User: The target is topoisomerase II from Gammaproteobacteria, possibly a single domain.

Target sequence: MSNQTLIVDLQISADDYLLHYQGHVKQVSCVSRDGRRVQFPTKILQPFVTRSGIHGVFAIEFDRENRFVSIKRLA

Starting minibinder: GENEEKERELAEFIFRKFKAKGPSSALEAFDALLELSRSEEFRKEKERIGLEDEDLIDEAMKRAFMRYVKLLKQ

Predicted starting complex, target first:
Amino acid sequence: MSNQTLIVDLQISADDYLLHYQGHVKQVSCVSRDGRRVQFPTKILQPFVTRSGIHGVFAIEFDRENRFVSIKRLA
Amino acid sequence: GENEEKERELAEFIFRKFKAKGPSSALEAFDALLELSRSEEFRKEKERIGLEDEDLIDEAMKRAFMRYVKLLKQ
């Protein structure tokens, strides 16, 4: 049918993101607003990283086989 | 190969920028890396080298960053 979009709220400190970047933790796990568990590679968040880490609301699109398609910052 | 050489060339460029700016901690180096990665200078260097593969660019960034942070710990 169609891809699925999950809305997630992310609050990741700069120190925590740095641990991911140094290769210690490769995946982010969170729960979407509709209650589903979401896991994805940390590298998809790299465009949104700031000095304060990652803070915001994101729309993550997956295809019918649950493969990552796109990510967009909503807020 | 050719892609491996391009990756190394970009990593060396990034490392030289780290050395020039002189961040004193891993967090400061990471901030400097983010600033550099979003700059016009970085865009032009990727274009000059001819490196378009985002995974290879990410590896170059990570390699240069890890190299620099290792020096800070010595």

All structures and binding changes here are computed predictions, not laboratory measurements.

Binder F65, in helix 4, packs against target L18, Y21 and Q22. Is F65Q predicted to strengthen binding?

Advisor: No, predicted binding gets weaker. The variant has no reliable pose; polar glutamine probably cannot replace the ring against this largely hydrophobic patch.

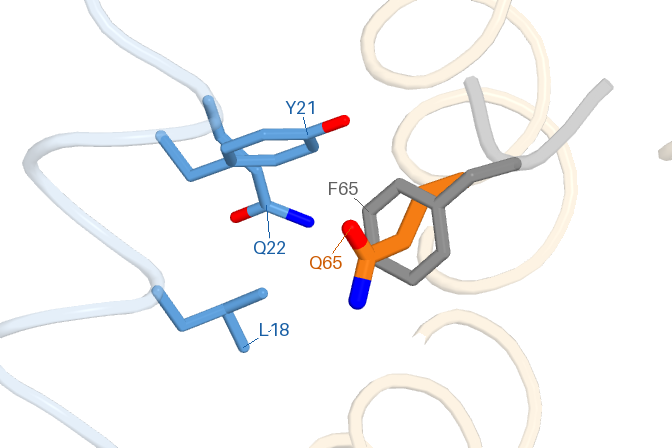
F65Q beside target L18, Y21 and Q22, with the old side chain gray, the new one orange and target residues blue. The close-ups each come from a single predicted structure, whose polar contacts are dashed; some don't hold up in repeat predictions, and the text doesn't count them.

User: I only have budget for predicted improvements. Does F65L, at the same patch, qualify?

Advisor: It doesn't; modelled binding goes down. Placement is again uncertain, suggesting that hydrophobicity is insufficient without the ring's size or shape.

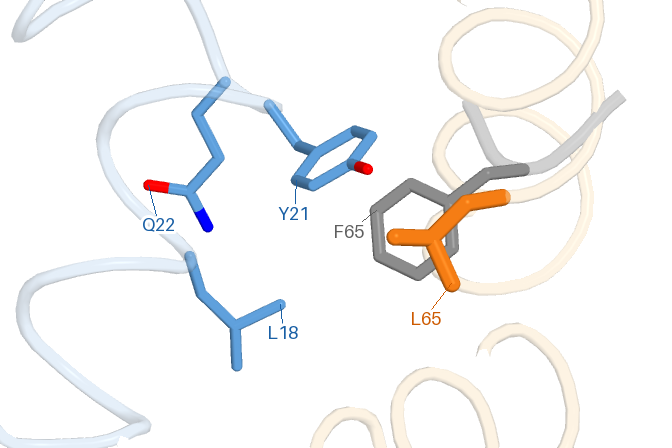
F65L beside target L18, Y21 and Q22.

User: Binder L34, in helix 2, rests on target V49. With L34E, would the complex be more or less stable?

Advisor: Less stable, by prediction. No dependable pose emerges, but a charge against nonpolar valine is probably costly.

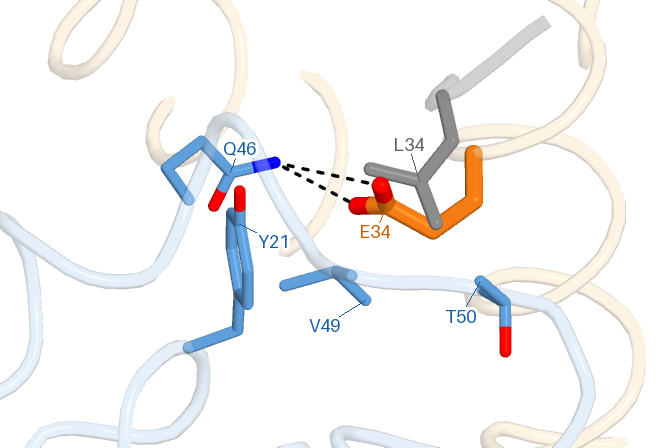
L34E with target Y21, Q46, V49 and T50.

User: In binder helix 4, K62 packs against target Y21 and hydrogen-bonds to it through its own backbone, while M66 meets target Q22. Does K62F/M66L make the association less stable?

Advisor: Yes, the predicted association is less stable. The binder cannot be placed confidently, and neither change can be blamed individually.

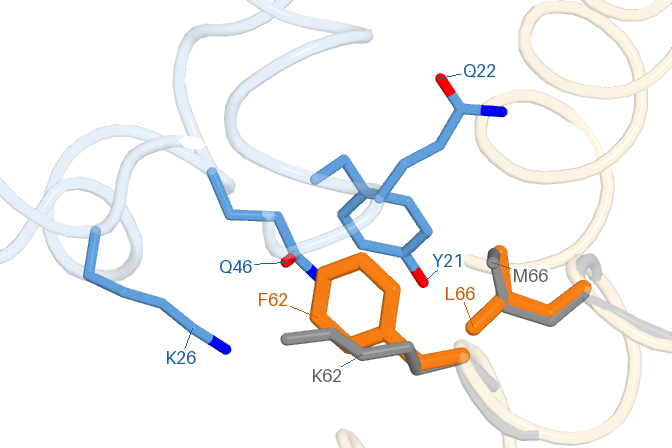
K62F/M66L laid onto the earlier design's pose, with target Y21, Q22, K26 and Q46.

User: Binder L27, in helix 2, grazes target A14, D15 and L18. Does L27V strengthen predicted binding?

Advisor: No, it is expected to weaken. The pose is unresolved; valine's shorter reach or poorer fit in helices may contribute.

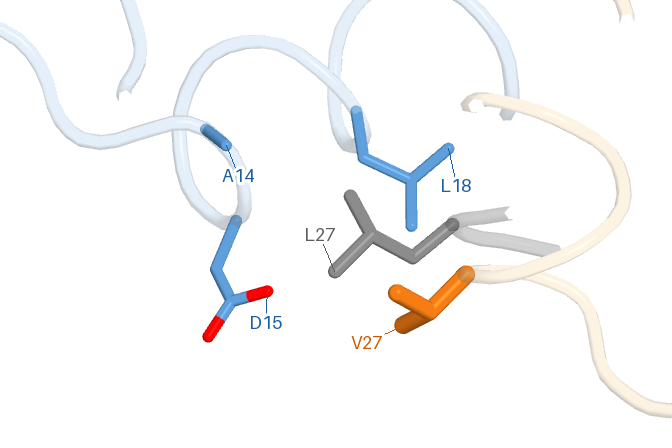
L27V beside target A14, D15 and L18.

User: L27F/M66S replaces that leucine and the methionine against target Q22. Does it qualify as an improvement?

Advisor: It doesn't; computed binding is about flat, so the start remains the running best. Binder F27 packs against target A14 and L18, while S66 only brushes target Q22. A gain and a loss may cancel.

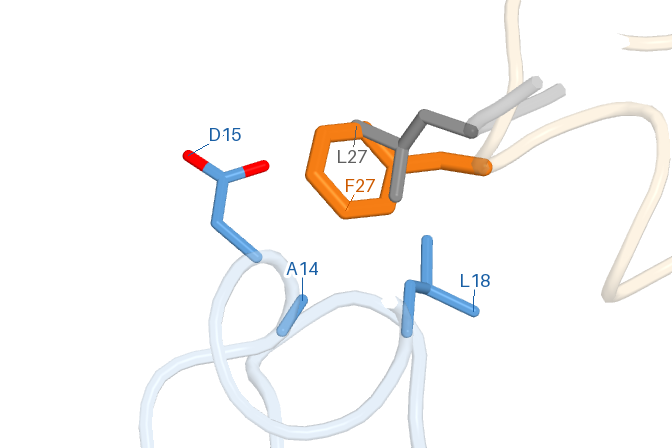
L27F beside target A14, D15 and L18.

User: Binder D31, in helix 2, lies against target R51 and forms a salt bridge with it. Would D31F make the complex more or less stable?

Advisor: Far more stable in the prediction, making this the running best. Binder F31 covers target loop residues V49, T50 and R51, and that broader packing probably outweighs the lost bridge.

Binder E28 now bridges to target R51 instead, and binder L27 and L34 gain packing with target A14 and Q46, respectively. Binder F30 and R38 lose their contacts with target V49.

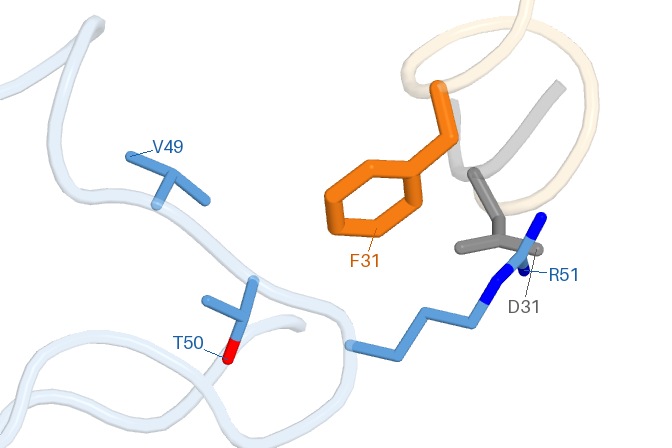
D31F with target V49, T50 and R51.

User: F31Y/L33R alters that ring and the binder's helix 2 leucine against target Y21. Does it destabilize the association?

Advisor: Yes, predicted stability falls sharply, with no trustworthy pose. Burying either a hydroxyl or a charge could be responsible.

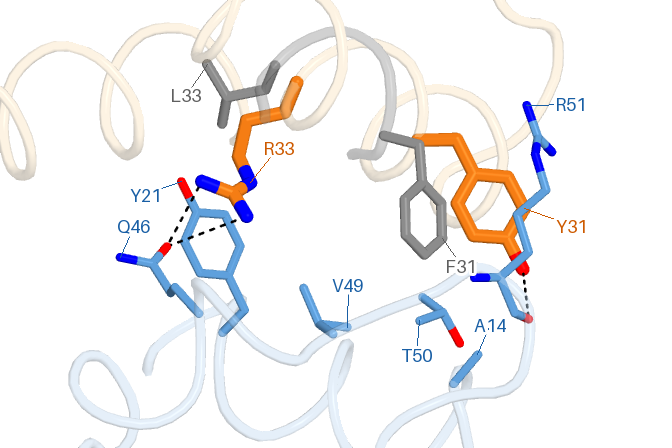
F31Y/L33R with target A14, Y21, Q46, V49, T50 and R51.

User: In binder helix 2, F31 covers the target loop and R38 hydrogen-bonds to target Q46's backbone. Does F31V/R38L strengthen modelled binding?

Advisor: No, it is predicted to be much weaker. Binder V31 packs only against target R51, and L38 makes no steady contact. Binder K62 also loses hydrogen bonds to the target backbone and packing with target Q22. New contacts, binder L34 with target V49 and binder E35 with target R51, apparently cannot compensate.

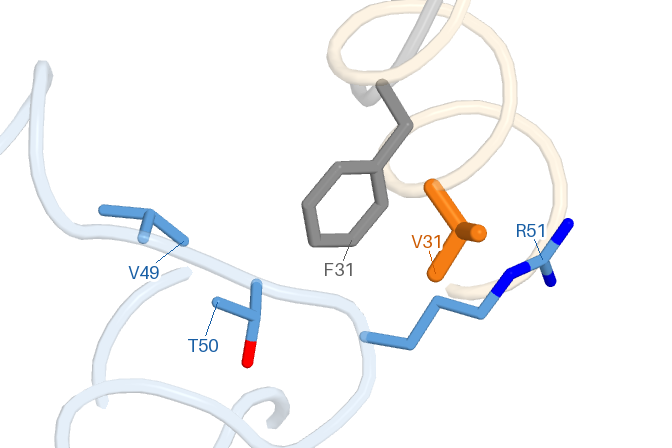
F31V with target V49, T50 and R51.

User: Binder L27 now sits against target A14 and L18. Does L27R earn a place in my budget?

Advisor: It does; predicted binding goes up, and L27R joins D31F in the running best. Binder R27 forms a salt bridge with target D15, a likely advantage over the nonpolar side chains tried here. Binder L34 and R38 regain contact with target V49, though binder K62 leaves target Q22.

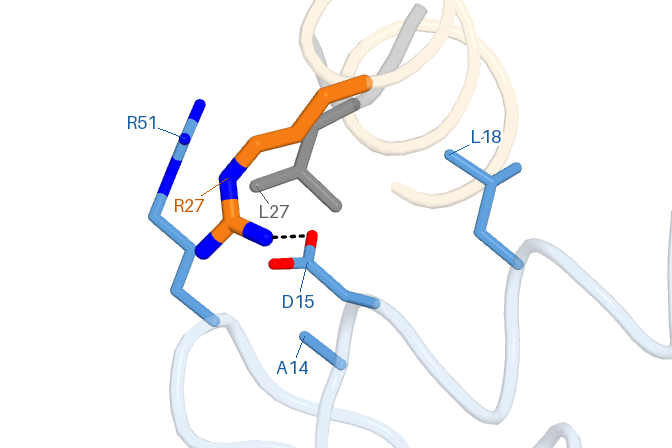
L27R with target A14, D15, L18 and R51.

User: Binder A26, in helix 2, lightly contacts target L18 and Q22. With A26F, is the complex more or less stable?

Advisor: Far less stable, as modelled. The ring packs against both residues, but binder D58 loses its salt bridge to target K43, and binder K62 loses its bonds to the backbone of target Y21 and G23. The bulk may push helix 4 out of position.

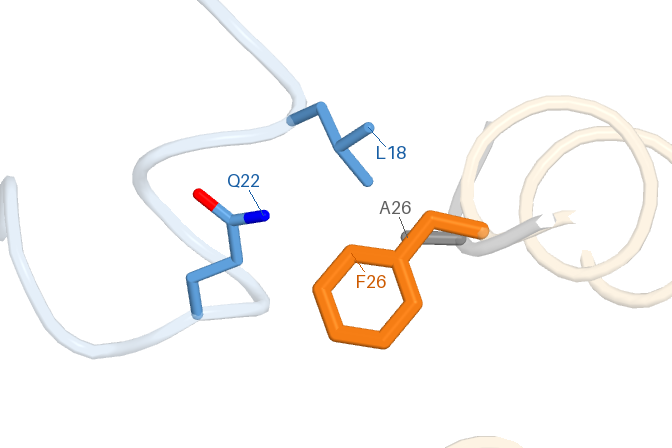
A26F beside target L18 and Q22.

User: Binder L34 touches target Q46 and V49, while binder K62 rests on target Y21 and makes those backbone bonds. Does L34M/K62L make the association less stable?

Advisor: Yes, computed stability drops. Binder M34 keeps the same partners, L62 stays against target Y21, and binder F30 gains target V49. However, leucine cannot make lysine's side-chain hydrogen bonds, a plausible cause that this pair doesn't isolate.

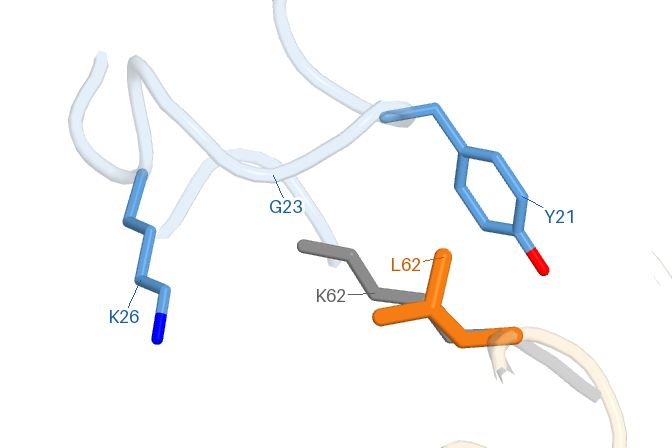
K62L with target Y21, G23 and K26.

User: In binder helix 4, D58 bridges to target K43, and M61 skims target Y21 and Q46. Is D58F/M61G expected to strengthen binding?

Advisor: Yes, predicted binding strengthens, and both changes enter the running best. Binder F58 packs against target Y21, K43 and Q46, while G61 hardly reaches target Y21. The ring may offer more than the salt bridge did, with glycine perhaps making room, but their contributions aren't separated.

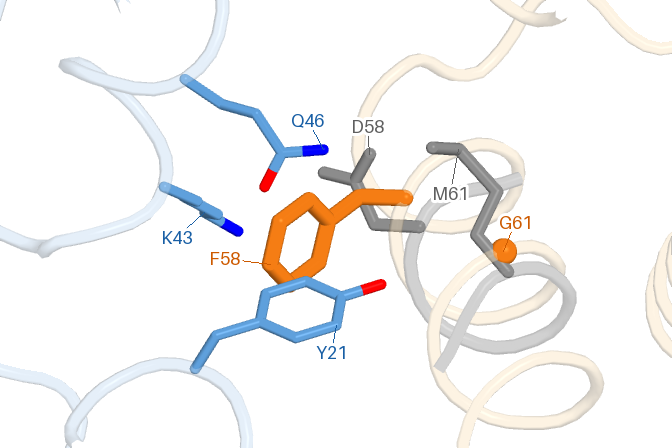
D58F/M61G with target Y21, K43 and Q46.

User: Binder E59, in helix 4, has no consistent target contact. Does E59Q qualify as an improvement?

Advisor: It doesn't; modelled binding is essentially unchanged, so E59 stays. Glutamine finds no steady partner either, which probably explains the indifference.

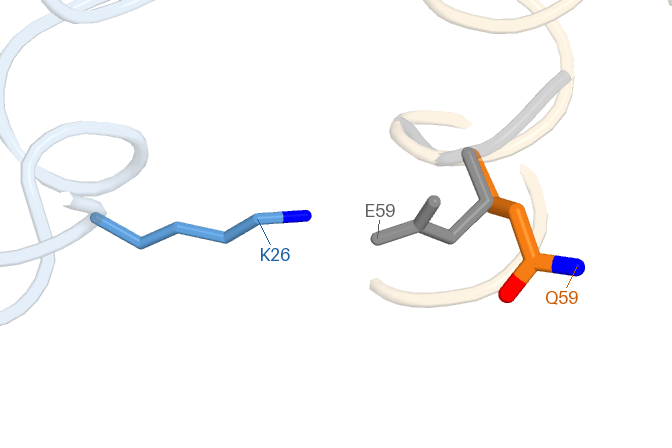
E59Q with target K26.

User: Binder F31 currently lies against target T50 and R51. Would F31Q leave the complex more or less stable?

Advisor: Much less stable, by prediction. Glutamine only grazes target A14 and R51. Binder E28 loses its bridge to target R51, and binder L34 its packing with target Q46, suggesting that the ring also supports neighboring contacts.

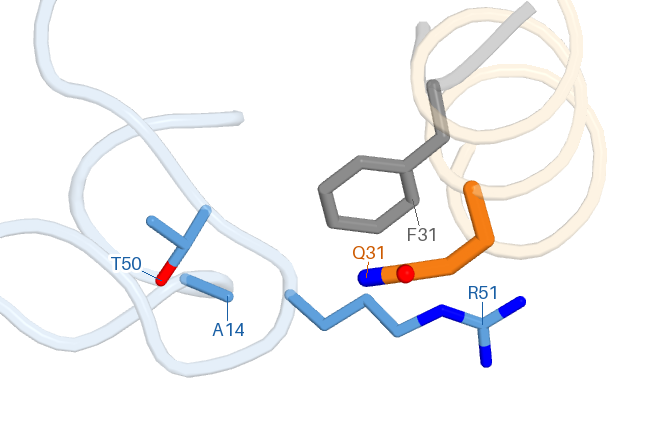
F31Q with target A14, T50 and R51.

User: Binder R27 pairs with target D15, near the like charge of target R51. Binder D55, in helix 4, pairs with target K43. Does R27V/D55N destabilize the association?

Advisor: Yes, the predicted loss is large. Binder V27 packs against target L18, and N55 hydrogen-bonds to target K43, but both salt bridges disappear. So do binder R38's bonds to the backbone of target Q46 and P47. Together, these losses probably outweigh new packing of binder F30 and F31 against target V49.

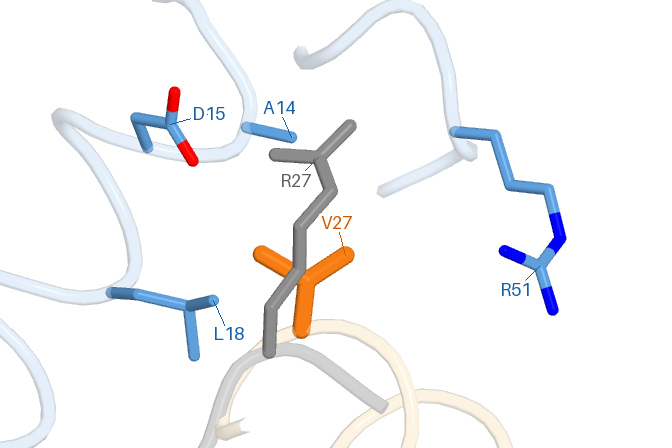
R27V with target A14, D15, L18 and R51.

User: Binder E28 bridges to target R51, and binder F31 covers target T50 and R51. Does E28N/F31Y strengthen computed binding?

Advisor: No, predicted binding weakens. Binder N28 has no lasting contact, and Y31 packs only against target R51. The lost bridge, the reduced packing or both may be responsible.

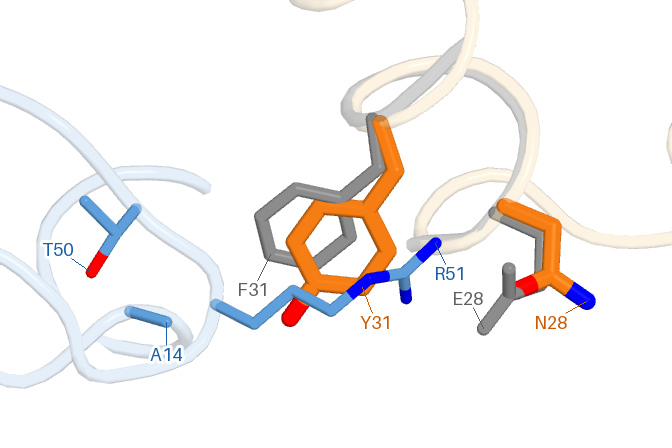
E28N/F31Y with target A14, T50 and R51.

User: Which design is best overall, and what does this target want?

Advisor: The best carries L27R/D31F/D58F/M61G. It has a confidently modelled interface and is predicted to bind far better than the start.

Its sequence: GENEEKERELAEFIFRKFKAKGPSSAREAFFALLELSRSEEFRKEKERIGLEDEDLIFEAGKRAFMRYVKLLKQ

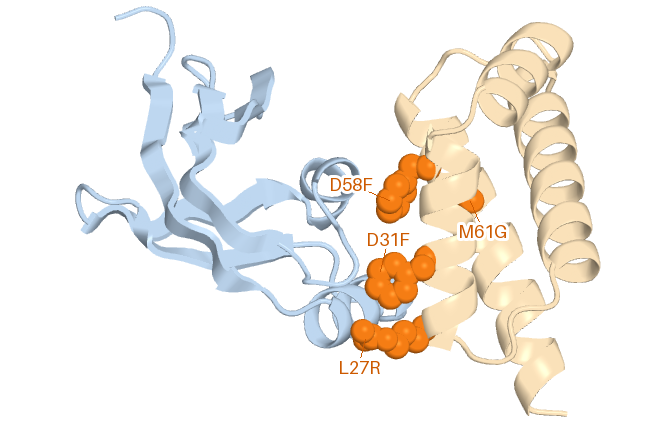
The final complex, with the target pale blue, the binder pale orange and side chains that differ from the start as orange spheres.

The predictions favor aromatic and hydrophobic packing from two binder helices. Phenylalanine at binder position 31, against target T50 and R51, gives the largest gain. Binder F30, L33, F58 and F65 gather around target Y21, with F58 assessed only alongside G61, while binder L34 covers target Q46 and V49.

Around that core, they favor complementary polar groups, most clearly binder R27 facing target D15. Binder E28 and D55 pair with target R51 and K43, and binder R38 and K62 hydrogen-bond to the target backbone, although evidence for keeping these comes from paired changes. A salt bridge can still be worth trading for broader packing, as at binder position 31.

In the binder, the predictions disfavor replacing F31 or F65, placing an acid at 34, shortening 27 to valine, or putting a bulky ring at 26, where added packing comes with the loss of polar contacts elsewhere.